# Fitting a helical minibinder to a bacterial ArsR family regulator

A phenylalanine on one of the target's helices is the landmark of this site, with leucines, prolines and a histidine nearby. The target is a bacterial transcriptional regulator of the ArsR family, and the binder is a 66-residue miniprotein. All structures and outcomes here come from a structural model, so they are plausible predictions that no experiment has checked.

Target sequence: MSTAARALPHPDLVDVDLPQVLFALSDPTRLHLVRELDAQGPLSVAQCQAAGGDVPKSTFSHHLRTLREAGLIWSIPDGRRRTIELRRDDVDHRFPGLLAAVLATGRGGATAPDLPDLTPAPSRSASTVRATS

Starting binder: DEDEEEEDEIYEIFEFLVENADSLSYDEFLTEAYEINPSYFSSYQIEVFGAIYAAYVRYNLRRRKS

Computed backbone of the complex, before any changes:
């Protein structure tokens, strides 16, 4: 922990409770990041930040910490860069089938191009101008 | 923004889900989550809660067969 740049702490999955994993996945940005890591493999922090584009920087850092502490990602220093990757084998070993079930939700793991509209949002997005196109 | 106190409350709802999965309906799960923080329920967050609930229910069913 001294003066050198440090690897961040990552839990052993046996020390992670299932509610913590479910909580970590229960955010739109975090779930999207997990889906991207599954689809594309390891990403740089910059690529992950781009994927979470609307999120303030401090919130994004907290999202990565939440995923790391839940044992879902590795955050690995590589010189000046940091690589994020899904701890797929570890999670599959600890919670068999959970990650596959999570990734299958929505459109079968396809990334939503933007935000889905399946919600009981306060404003139903049905507009009076739907015939304009 | 979420803070650590709200995150602790939401973590508790997932503890509740894990302990009661066979009897907790989706509506009951969403009601518990909504009571913690109504503004947390954006359109994307509702979809995500639904996805996580559905995933856990399937995971739990497979796991019980032993």
């Amino acid at each position: 922990m001294s003066t050198a740049a440090r690897a961040l702490p990552h839990p052993d999955l046996v020390d992670v409770d299932l509610p913590q994993v479910l909580f970590a996945l229960s955010d739109p940005t975090r779930l999207h990041l997990v889906r991207e890591l599954d689809a594309q493999g390891p990403l740089s922090v910059a690529q992950c930040q781009a994927a979470g584009g609307d999120v303030p920087k401090s919130t994004f850092s907290h999202h990565l910490r939440t995923l790391r502490e839940a044992g879902l990602i590795w955050s690995i220093p590589d010189g000046r860069r940091r690589t994020i990757e899904l701890r797929r084998d570890d999670v599959d070993h600890r919670f068999p089938g959970l990650l596959a079930a999570v990734l299958a939700t929505g459109r079968g793991g396809a990334t939503a191009p933007d935000l889905p509209d399946l919600t009981p949002a306060p404003s139903r997005s049905a507009s009076t101008v739907r015939a304009t196109s | 923004d979420e803070d650590e106190e709200e995150e602790d409350e939401i973590y508790e709802i997932f503890e509740f889900l894990v302990e009661n999965a066979d009897s907790l309906s989706y509506d009951e799960f969403l009601t518990e989550a909504y009571e913690i923080n109504p503004s947390y329920f954006s359109s994307y967050q509702i979809e995500v809660f639904g996805a996580i609930y559905a995933a856990y229910v399937r995971y739990n069913l497979r796991r019980r067969k032993s």

Initially, the binder's first helix lies along target Pro19, Leu22 and Phe23 and reaches His62. Its third helix runs from target Pro28, past Ser26, to Leu98 and Val102. Each trial edits the baseline, meaning the best design so far. Edited residues always belong to the binder, and the residues they touch belong to the target.

## Trial 1: Binder positions 44 and 62

The edits are tyrosine 44 to tryptophan and arginine 62 to threonine, both in helix 3, where the originals graze Pro28 and Gly97 respectively. The variant scores level with the baseline and is set aside. Trp44 rests against Pro28 and Thr62 has no lasting partner, so the larger ring brings no evident benefit.

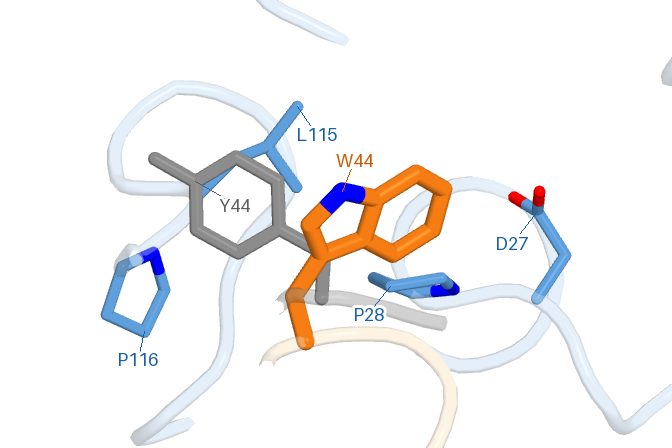
Tyrosine 44 to tryptophan near Asp27, Pro28 and Leu115, with the old side chain gray, the new one orange and target residues blue. In every panel, a dashed line is a polar contact in that particular model; some don't hold up in repeat predictions, and the text doesn't count them.

## Trial 2: Binder position 49

Phenylalanine 49 to tyrosine adds a hydroxyl to a helix 3 ring that leans on Ser26. This design is predicted to bind more tightly and becomes the baseline. Oddly, Tyr49 holds no regular target contact. The binder shifts and its Tyr11 settles against Asp17, but the contacts do not clearly explain the gain.

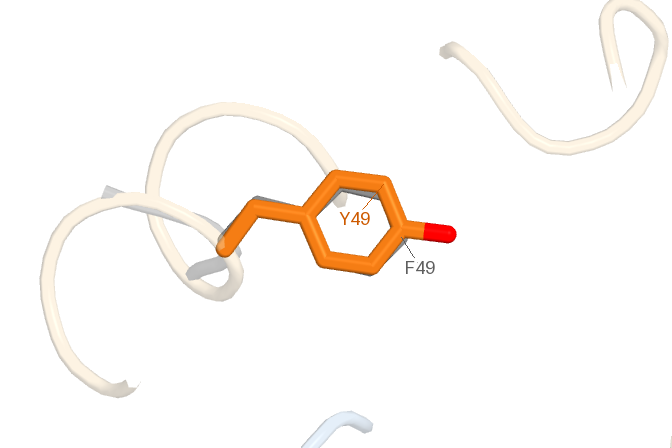
Phenylalanine 49 to tyrosine, with the old binder overlaid on the new pose and no target residue close enough to draw.

## Trial 3: Binder position 11

Tyrosine 11 to isoleucine replaces a helix 1 residue that hydrogen bonds to Asp17 and lies against it, Pro19 and Gln20. Predicted binding is essentially unchanged, and tyrosine stays. Ile11 meets Phe23 instead, so a new hydrophobic contact may make up for those lost.

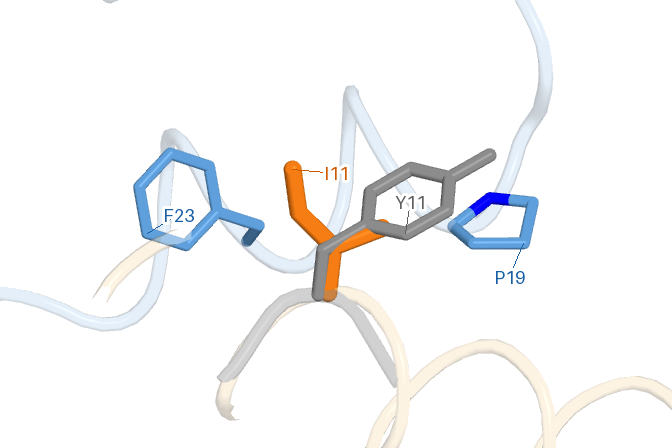
Tyrosine 11 to isoleucine beside Pro19 and Phe23, with the old binder overlaid on the new pose.

## Trial 4: Binder positions 34 and 43

Tyrosine 34 to phenylalanine in helix 2 comes with serine 43 to threonine in helix 3. Neither original engages the target consistently. The predicted effect is neutral, so the baseline stands. The replacements also stay clear, as one might expect of conservative edits outside the interface.

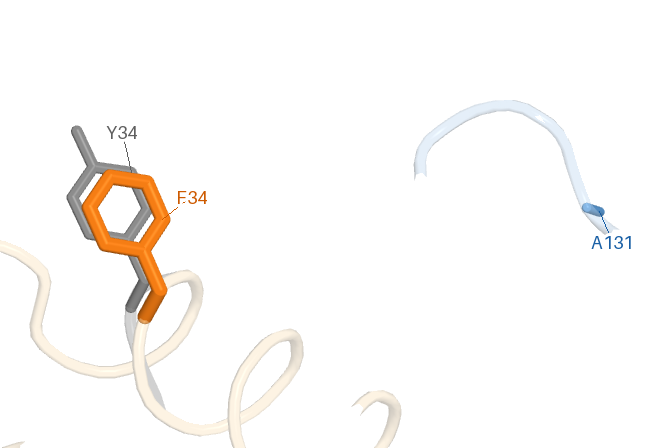
Tyrosine 34 to phenylalanine, shown with target Ala131.

## Trial 5: Binder positions 18, 52 and 62

This trial combines valine 18 to methionine, isoleucine 52 to threonine and arginine 62 to glutamine. Val18 in helix 1 touches Leu18 and Pro19, Ile52 in helix 3 covers Leu22, Leu25 and Ser26, and Arg62 is free. The variant is expected to be a much weaker binder and is dropped. The model cannot place it reliably. A smaller, polar threonine among leucines is a plausible cause, though the longer methionine could also interfere.

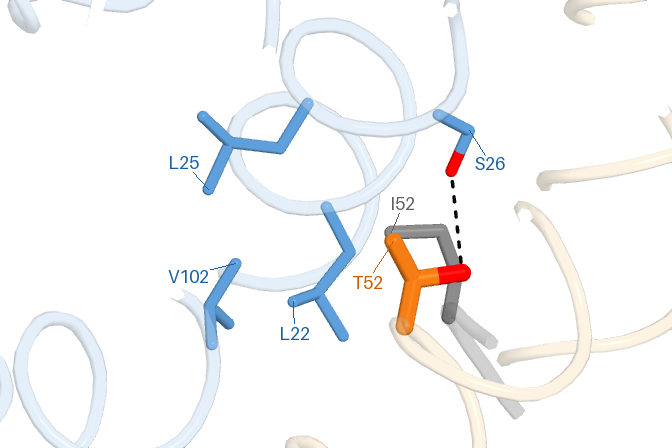
Isoleucine 52 to threonine among Leu22, Leu25, Ser26 and Val102.

## Trial 6: Binder positions 44 and 48

Tyrosine 44 to tryptophan returns, now with valine 48 to arginine. Tyr44 sits on Pro28, and Val48, a helical turn away, spans Ser26, Asp27 and Pro28. By the score this pair is inferior, and it is discarded. Trp44 keeps Pro28, but Arg48 only brushes Ser26, and binder Tyr11 loses its packing against Asp17. Since tryptophan seemed harmless in trial 1, the long, charged arginine is the likelier misfit.

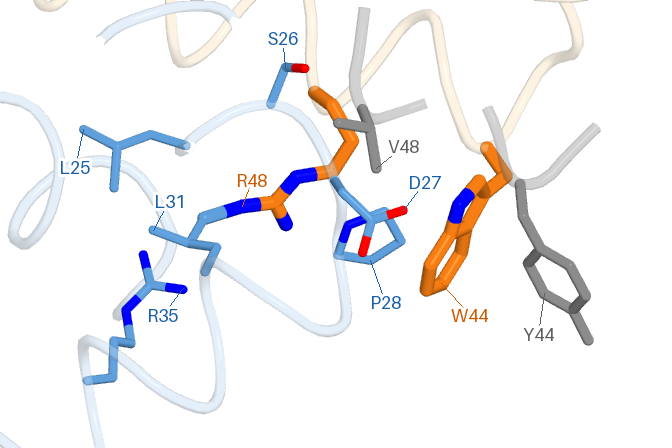
Valine 48 to arginine and tyrosine 44 to tryptophan, around Ser26, Asp27, Pro28 and Arg35.

## Trial 7: Binder position 58

Arginine 58 to glycine removes a helix 3 side chain that just reaches Ala104. The score hardly moves, and the edit is not kept. Gly58 has no stable contact, suggesting that the arginine contributes little. Binder Tyr11 again stops packing against Asp17, here without apparent cost.

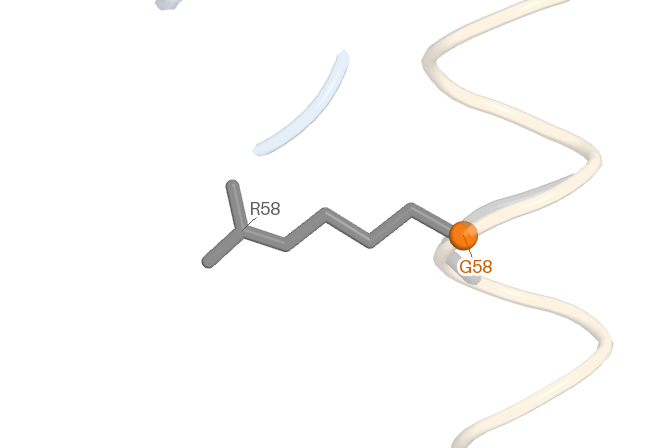
Arginine 58 to glycine, with the old binder overlaid on the new pose and no target residue within drawing range.

## Trial 8: Binder positions 7, 41 and 46

The edits are glutamate 7 to leucine, phenylalanine 41 to histidine and isoleucine 46 to methionine. Glu7 in helix 1 lies against Phe23 and hydrogen bonds to His62, while loop residue Phe41 and Ile46 in helix 3 lack regular partners. The variant scores far below the baseline, which remains. Leu7 keeps Phe23 but cannot form the hydrogen bond, and binder Tyr11 loses Asp17 altogether. Those losses may be responsible, although the other edits, still away from the target, could disturb the fold.

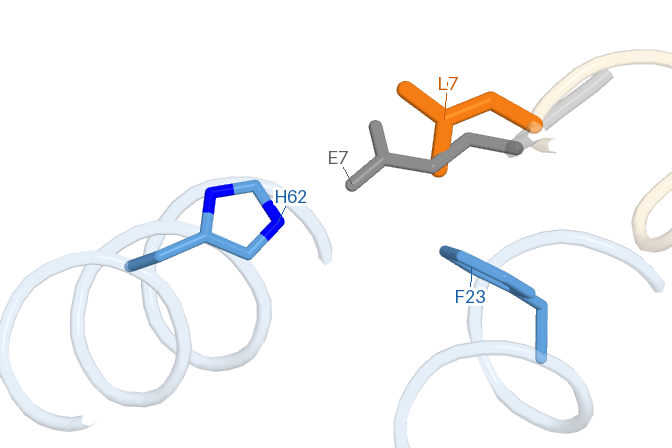
Glutamate 7 to leucine beside Phe23 and His62.

## Trial 9: Binder positions 3, 32 and 58

Each helix takes an edit: aspartate 3 to tyrosine, glutamate 32 to lysine and arginine 58 to threonine. Of the originals, only Arg58 even skims the target, at Ala104. The predicted effect is positive, and all three are carried forward. None of the new residues makes a persistent contact, though the shifted binder brings its Ala54 onto Leu115. The source of the gain is unclear.

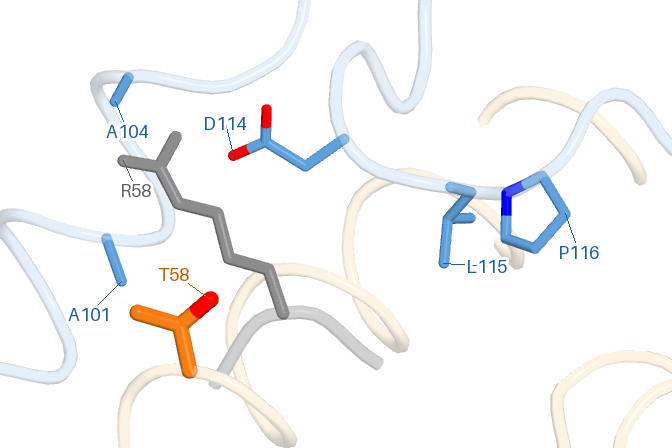
Arginine 58 to threonine near Ala101, Ala104 and Leu115.

## Trial 10: Binder positions 48 and 51

Valine 48 to threonine is paired with alanine 51 to isoleucine. In helix 3, Val48 covers Ser26, Asp27 and Pro28, and Ala51 touches Thr105. The result is expected to be a stronger binder and takes over as baseline. Thr48 keeps valine's partners, while Ile51 adds Leu31 and Gly106. Binder Tyr49 gains Ser26, and binder Ala54 leaves Leu115. Isoleucine may fill spare room while threonine suits a partly polar patch, but their contributions cannot be separated.

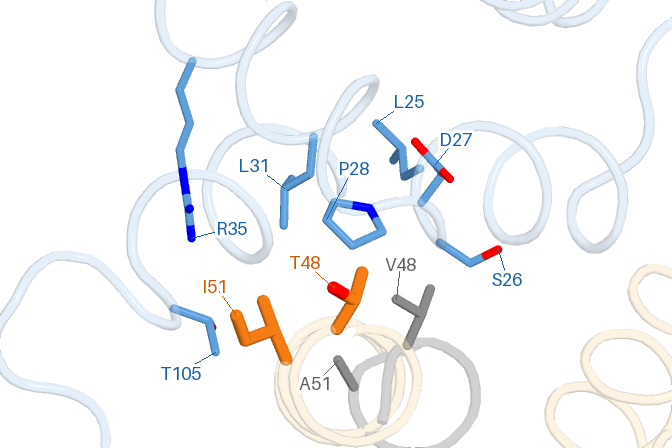
Valine 48 to threonine and alanine 51 to isoleucine, near Ser26, Pro28, Leu31 and Thr105.

## Trial 11: Binder position 49

Tyrosine 49 to leucine takes away the ring now resting on Ser26. The two designs score about alike, so tyrosine is retained. Leu49 does not hold that contact, and binder Gln45 trades a hydrogen bond to the Ser26 backbone for packing on Pro28. Direct contact from position 49 appears dispensable.

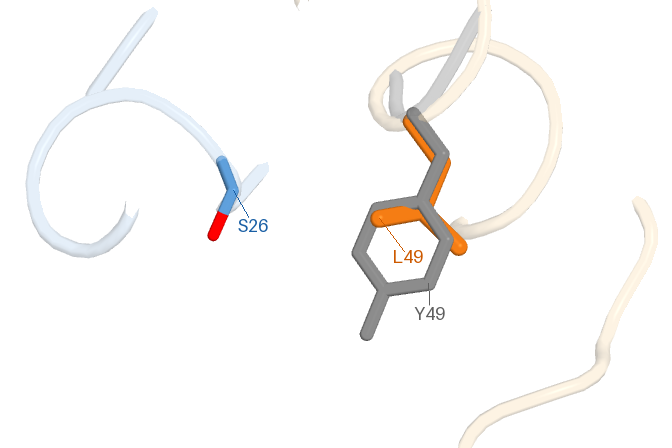
Tyrosine 49 to leucine next to Ser26.

## Trial 12: Binder positions 41 and 55

Phenylalanine 41 to tyrosine alters a loop residue away from the target, and alanine 55 to phenylalanine enlarges a helix 3 residue nestled against Ala101 and Val102. This variant is predicted to bind more weakly and is left behind. Tyr41 stays clear, and Phe55 adds Leu22 and Leu98. However, binder Ile51 loses Leu31 and Thr105, and binder Gln45 loses its hydrogen bond. The ring probably props the helix away from its other partners.

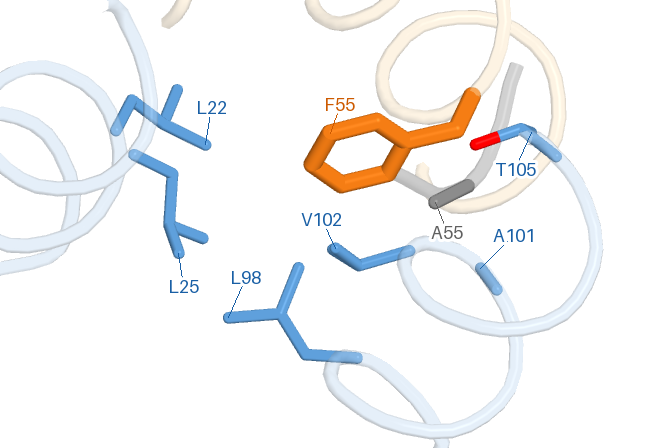
Alanine 55 to phenylalanine among Leu22, Leu98, Ala101 and Val102.

## Trial 13: Binder positions 7 and 59

Glutamate 7 to arginine comes with tyrosine 59 to arginine. Glu7 engages Phe23 and His62, while Tyr59 in helix 3 lies over Pro96, Gly97 and Leu98. The predicted effect is strongly negative, and neither edit is kept. Arg7 retains only Phe23. Arg59 touches Gly97 and Leu98 and hydrogen bonds to the Pro96 backbone, while binder Gln45 loses its bond to Ser26. Giving up either the His62 bond or the aromatic ring could account for the drop.

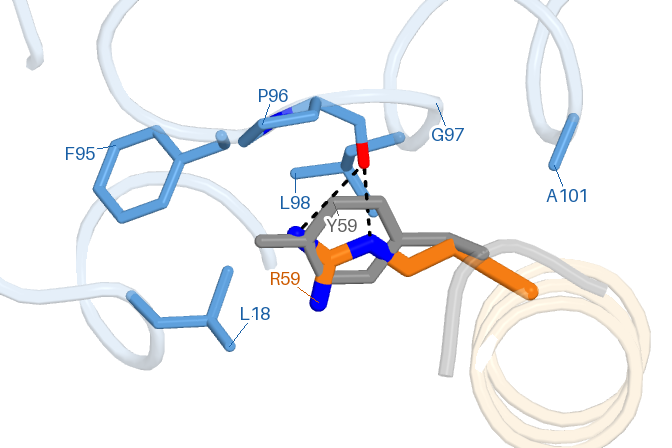
Tyrosine 59 to arginine near Phe95, Pro96, Gly97 and Leu98.

## Trial 14: Binder positions 26, 39 and 48

Here the edits are tyrosine 26 to lysine, serine 39 to arginine and threonine 48 to isoleucine. Tyr26 in helix 2 touches Pro113, loop residue Ser39 is free, and Thr48 spans Ser26 through Pro28. No clear difference is predicted, and the baseline holds. Lys26 and Arg39 find no lasting partners, while Ile48 keeps Ser26 and Pro28. Compact, branched shape may matter more at 48 than a hydroxyl.

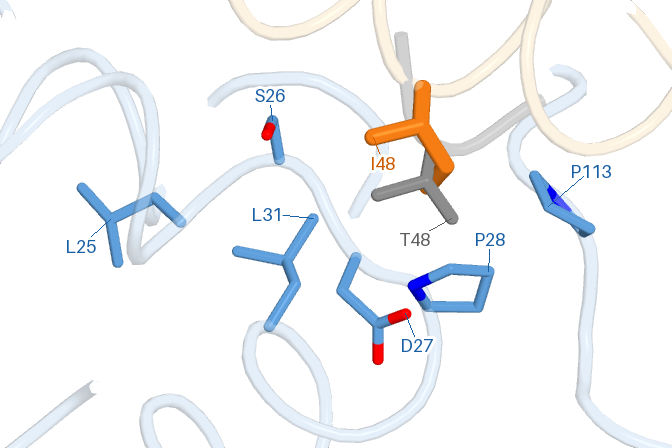
Threonine 48 to isoleucine beside Ser26, Asp27 and Pro28.

## Trial 15: Binder positions 7, 54 and 55

Glutamate 7 to asparagine joins alanine 54 to leucine and alanine 55 to glutamate. Glu7 holds Phe23 and His62, Ala54 grazes Thr105, and Ala55 fits against Ala101 and Val102. The variant is far inferior by the score and is abandoned. No trustworthy arrangement emerges. Burying a charge at 55, falling short of His62 at 7 and crowding at 54 are all possible causes.

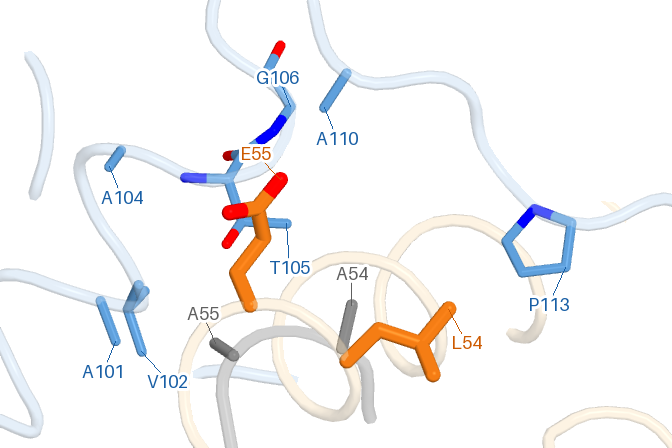
Alanine 55 to glutamate and alanine 54 to leucine, overlaid on the earlier pose near Ala101, Val102 and Thr105.

## Trial 16: Binder positions 14 and 43

Phenylalanine 14 to methionine changes a helix 1 residue bedded on Leu22, Phe23 and Ser26, and serine 43 to phenylalanine changes one with no regular partner. The variant scores on a par with the baseline and is not adopted. Met14 contacts Pro19, Leu22 and Phe23, while Phe43 remains off the target. A flexible hydrophobic chain seems able to stand in for the ring.

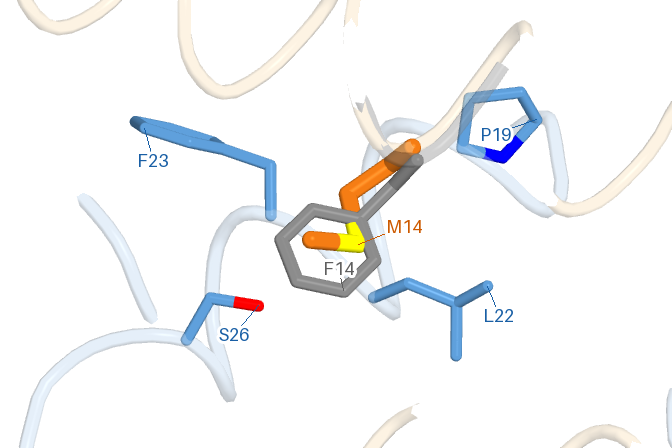
Phenylalanine 14 to methionine against Pro19, Leu22, Phe23 and Ser26.

## Trial 17: Binder positions 7 and 17

Glutamate 7 to arginine is tried with leucine 17 to tyrosine, both in helix 1. Glu7 engages Phe23 and His62, whereas Leu17 only skims Leu22. Binding is predicted to be much weaker, so the baseline stays. The model finds no dependable placement. Arg7 is shared with trial 13, which casts suspicion on it, though Tyr17 could also crowd the binder's fold.

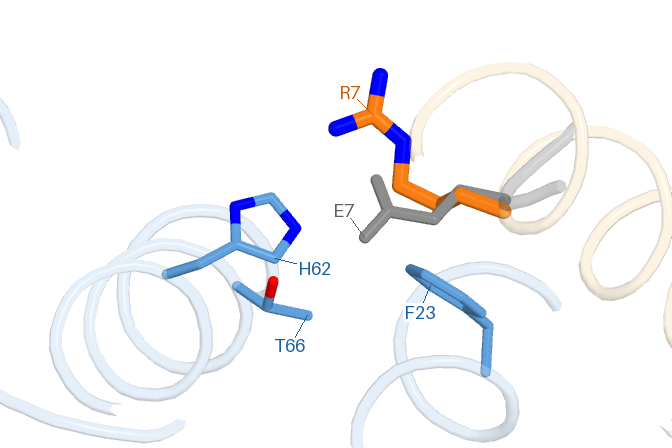
Glutamate 7 to arginine, overlaid on the earlier pose near Phe23, His62 and Thr66.

## Trial 18: Binder positions 15 and 44

The edits are glutamate 15 to lysine in helix 1 and tyrosine 44 to glutamate in helix 3. Glu15 rests on Pro19, and Tyr44 lightly touches Pro28. This pair scores above the baseline and replaces it. Lys15 keeps Pro19, and Glu44 sits more firmly on Pro28. Longer-range attraction to target Asp17 and Arg35, respectively, might help, but no salt bridge appears and neither edit is tested alone.

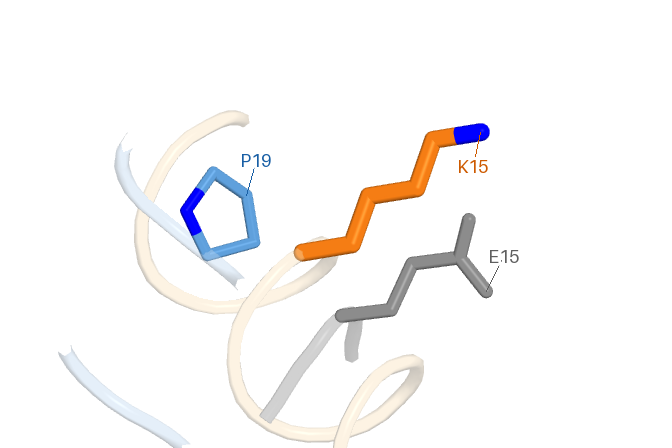
Glutamate 15 to lysine next to Pro19.

## Trial 19: Binder positions 7 and 21

Glutamate 7 to lysine accompanies alanine 21 to valine. Glu7 still touches Phe23 and hydrogen bonds to His62, while Ala21 sits in a loop away from the target. The variant is expected to be a weaker binder and is not kept. Val21 stays clear. Lys7 retains Phe23 and forms a salt bridge with Glu69, and binder Glu4 forms another with Arg65. These apparently do not compensate for losing His62.

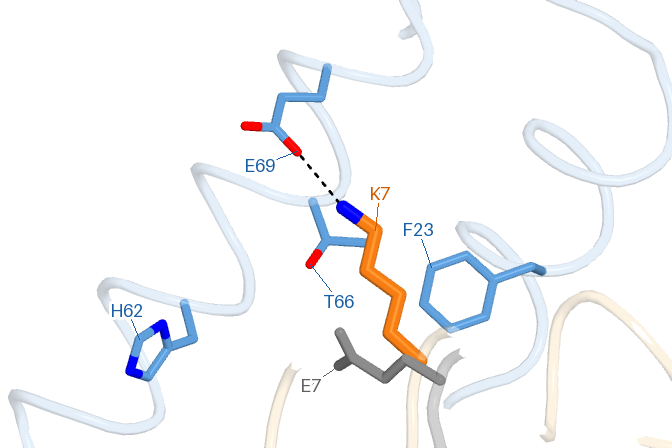
Glutamate 7 to lysine among Phe23, His62, Thr66 and Glu69.

## The resulting design

The best design comes from trial 18. It scores far above the starting binder, with a confidently modelled interface, and carries Tyr3, Lys15, Lys32, Glu44, Thr48, Tyr49, Ile51 and Thr58.

Final binder: DEYEEEEDEIYEIFKFLVENADSLSYDEFLTKAYEINPSYFSSEQIETYGIIYAAYVTYNLRRRKS

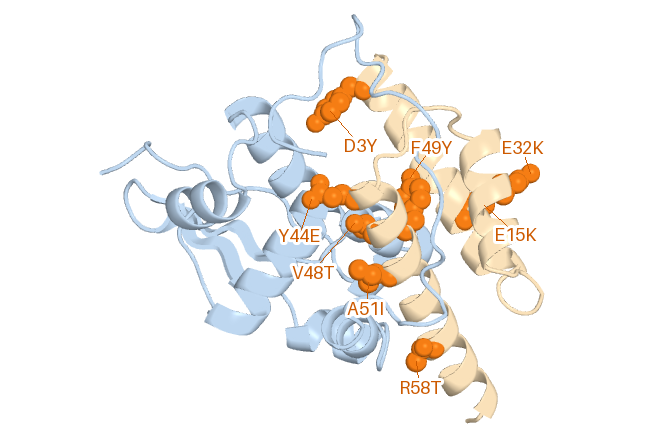
The final complex, with the target pale blue, the binder pale orange and side chains that differ from the start as orange spheres.

## What this target wants

The predictions favor a hydrophobic center. Binder Ile10, Phe14 and Val18 cover target Leu18, Pro19, Leu22 and Phe23, with methionine apparently tolerated at 14. Binder Ile52, Tyr56 and Tyr59 extend that cover toward target Leu25, Val102 and Leu98.

They also favor glutamate at binder position 7, hydrogen bonded to target His62. Every variant replacing it scores lower, although each carries other edits too.

Along helix 3, the modelled preference is for a compact, branched residue at 48, isoleucine at 51 toward target Leu31, and alanine at 55 against target Ala101 and Val102. Binder positions 11, 44 and 58 look more forgiving, as does 49, where tyrosine scores above phenylalanine and level with leucine.

The edits to avoid, on this mostly combined evidence, are arginine at 48 or 59, a polar residue at 52, and bulk or charge at 55. Extra contacts at one position are not predicted to help when the binder gives up established ones to make them.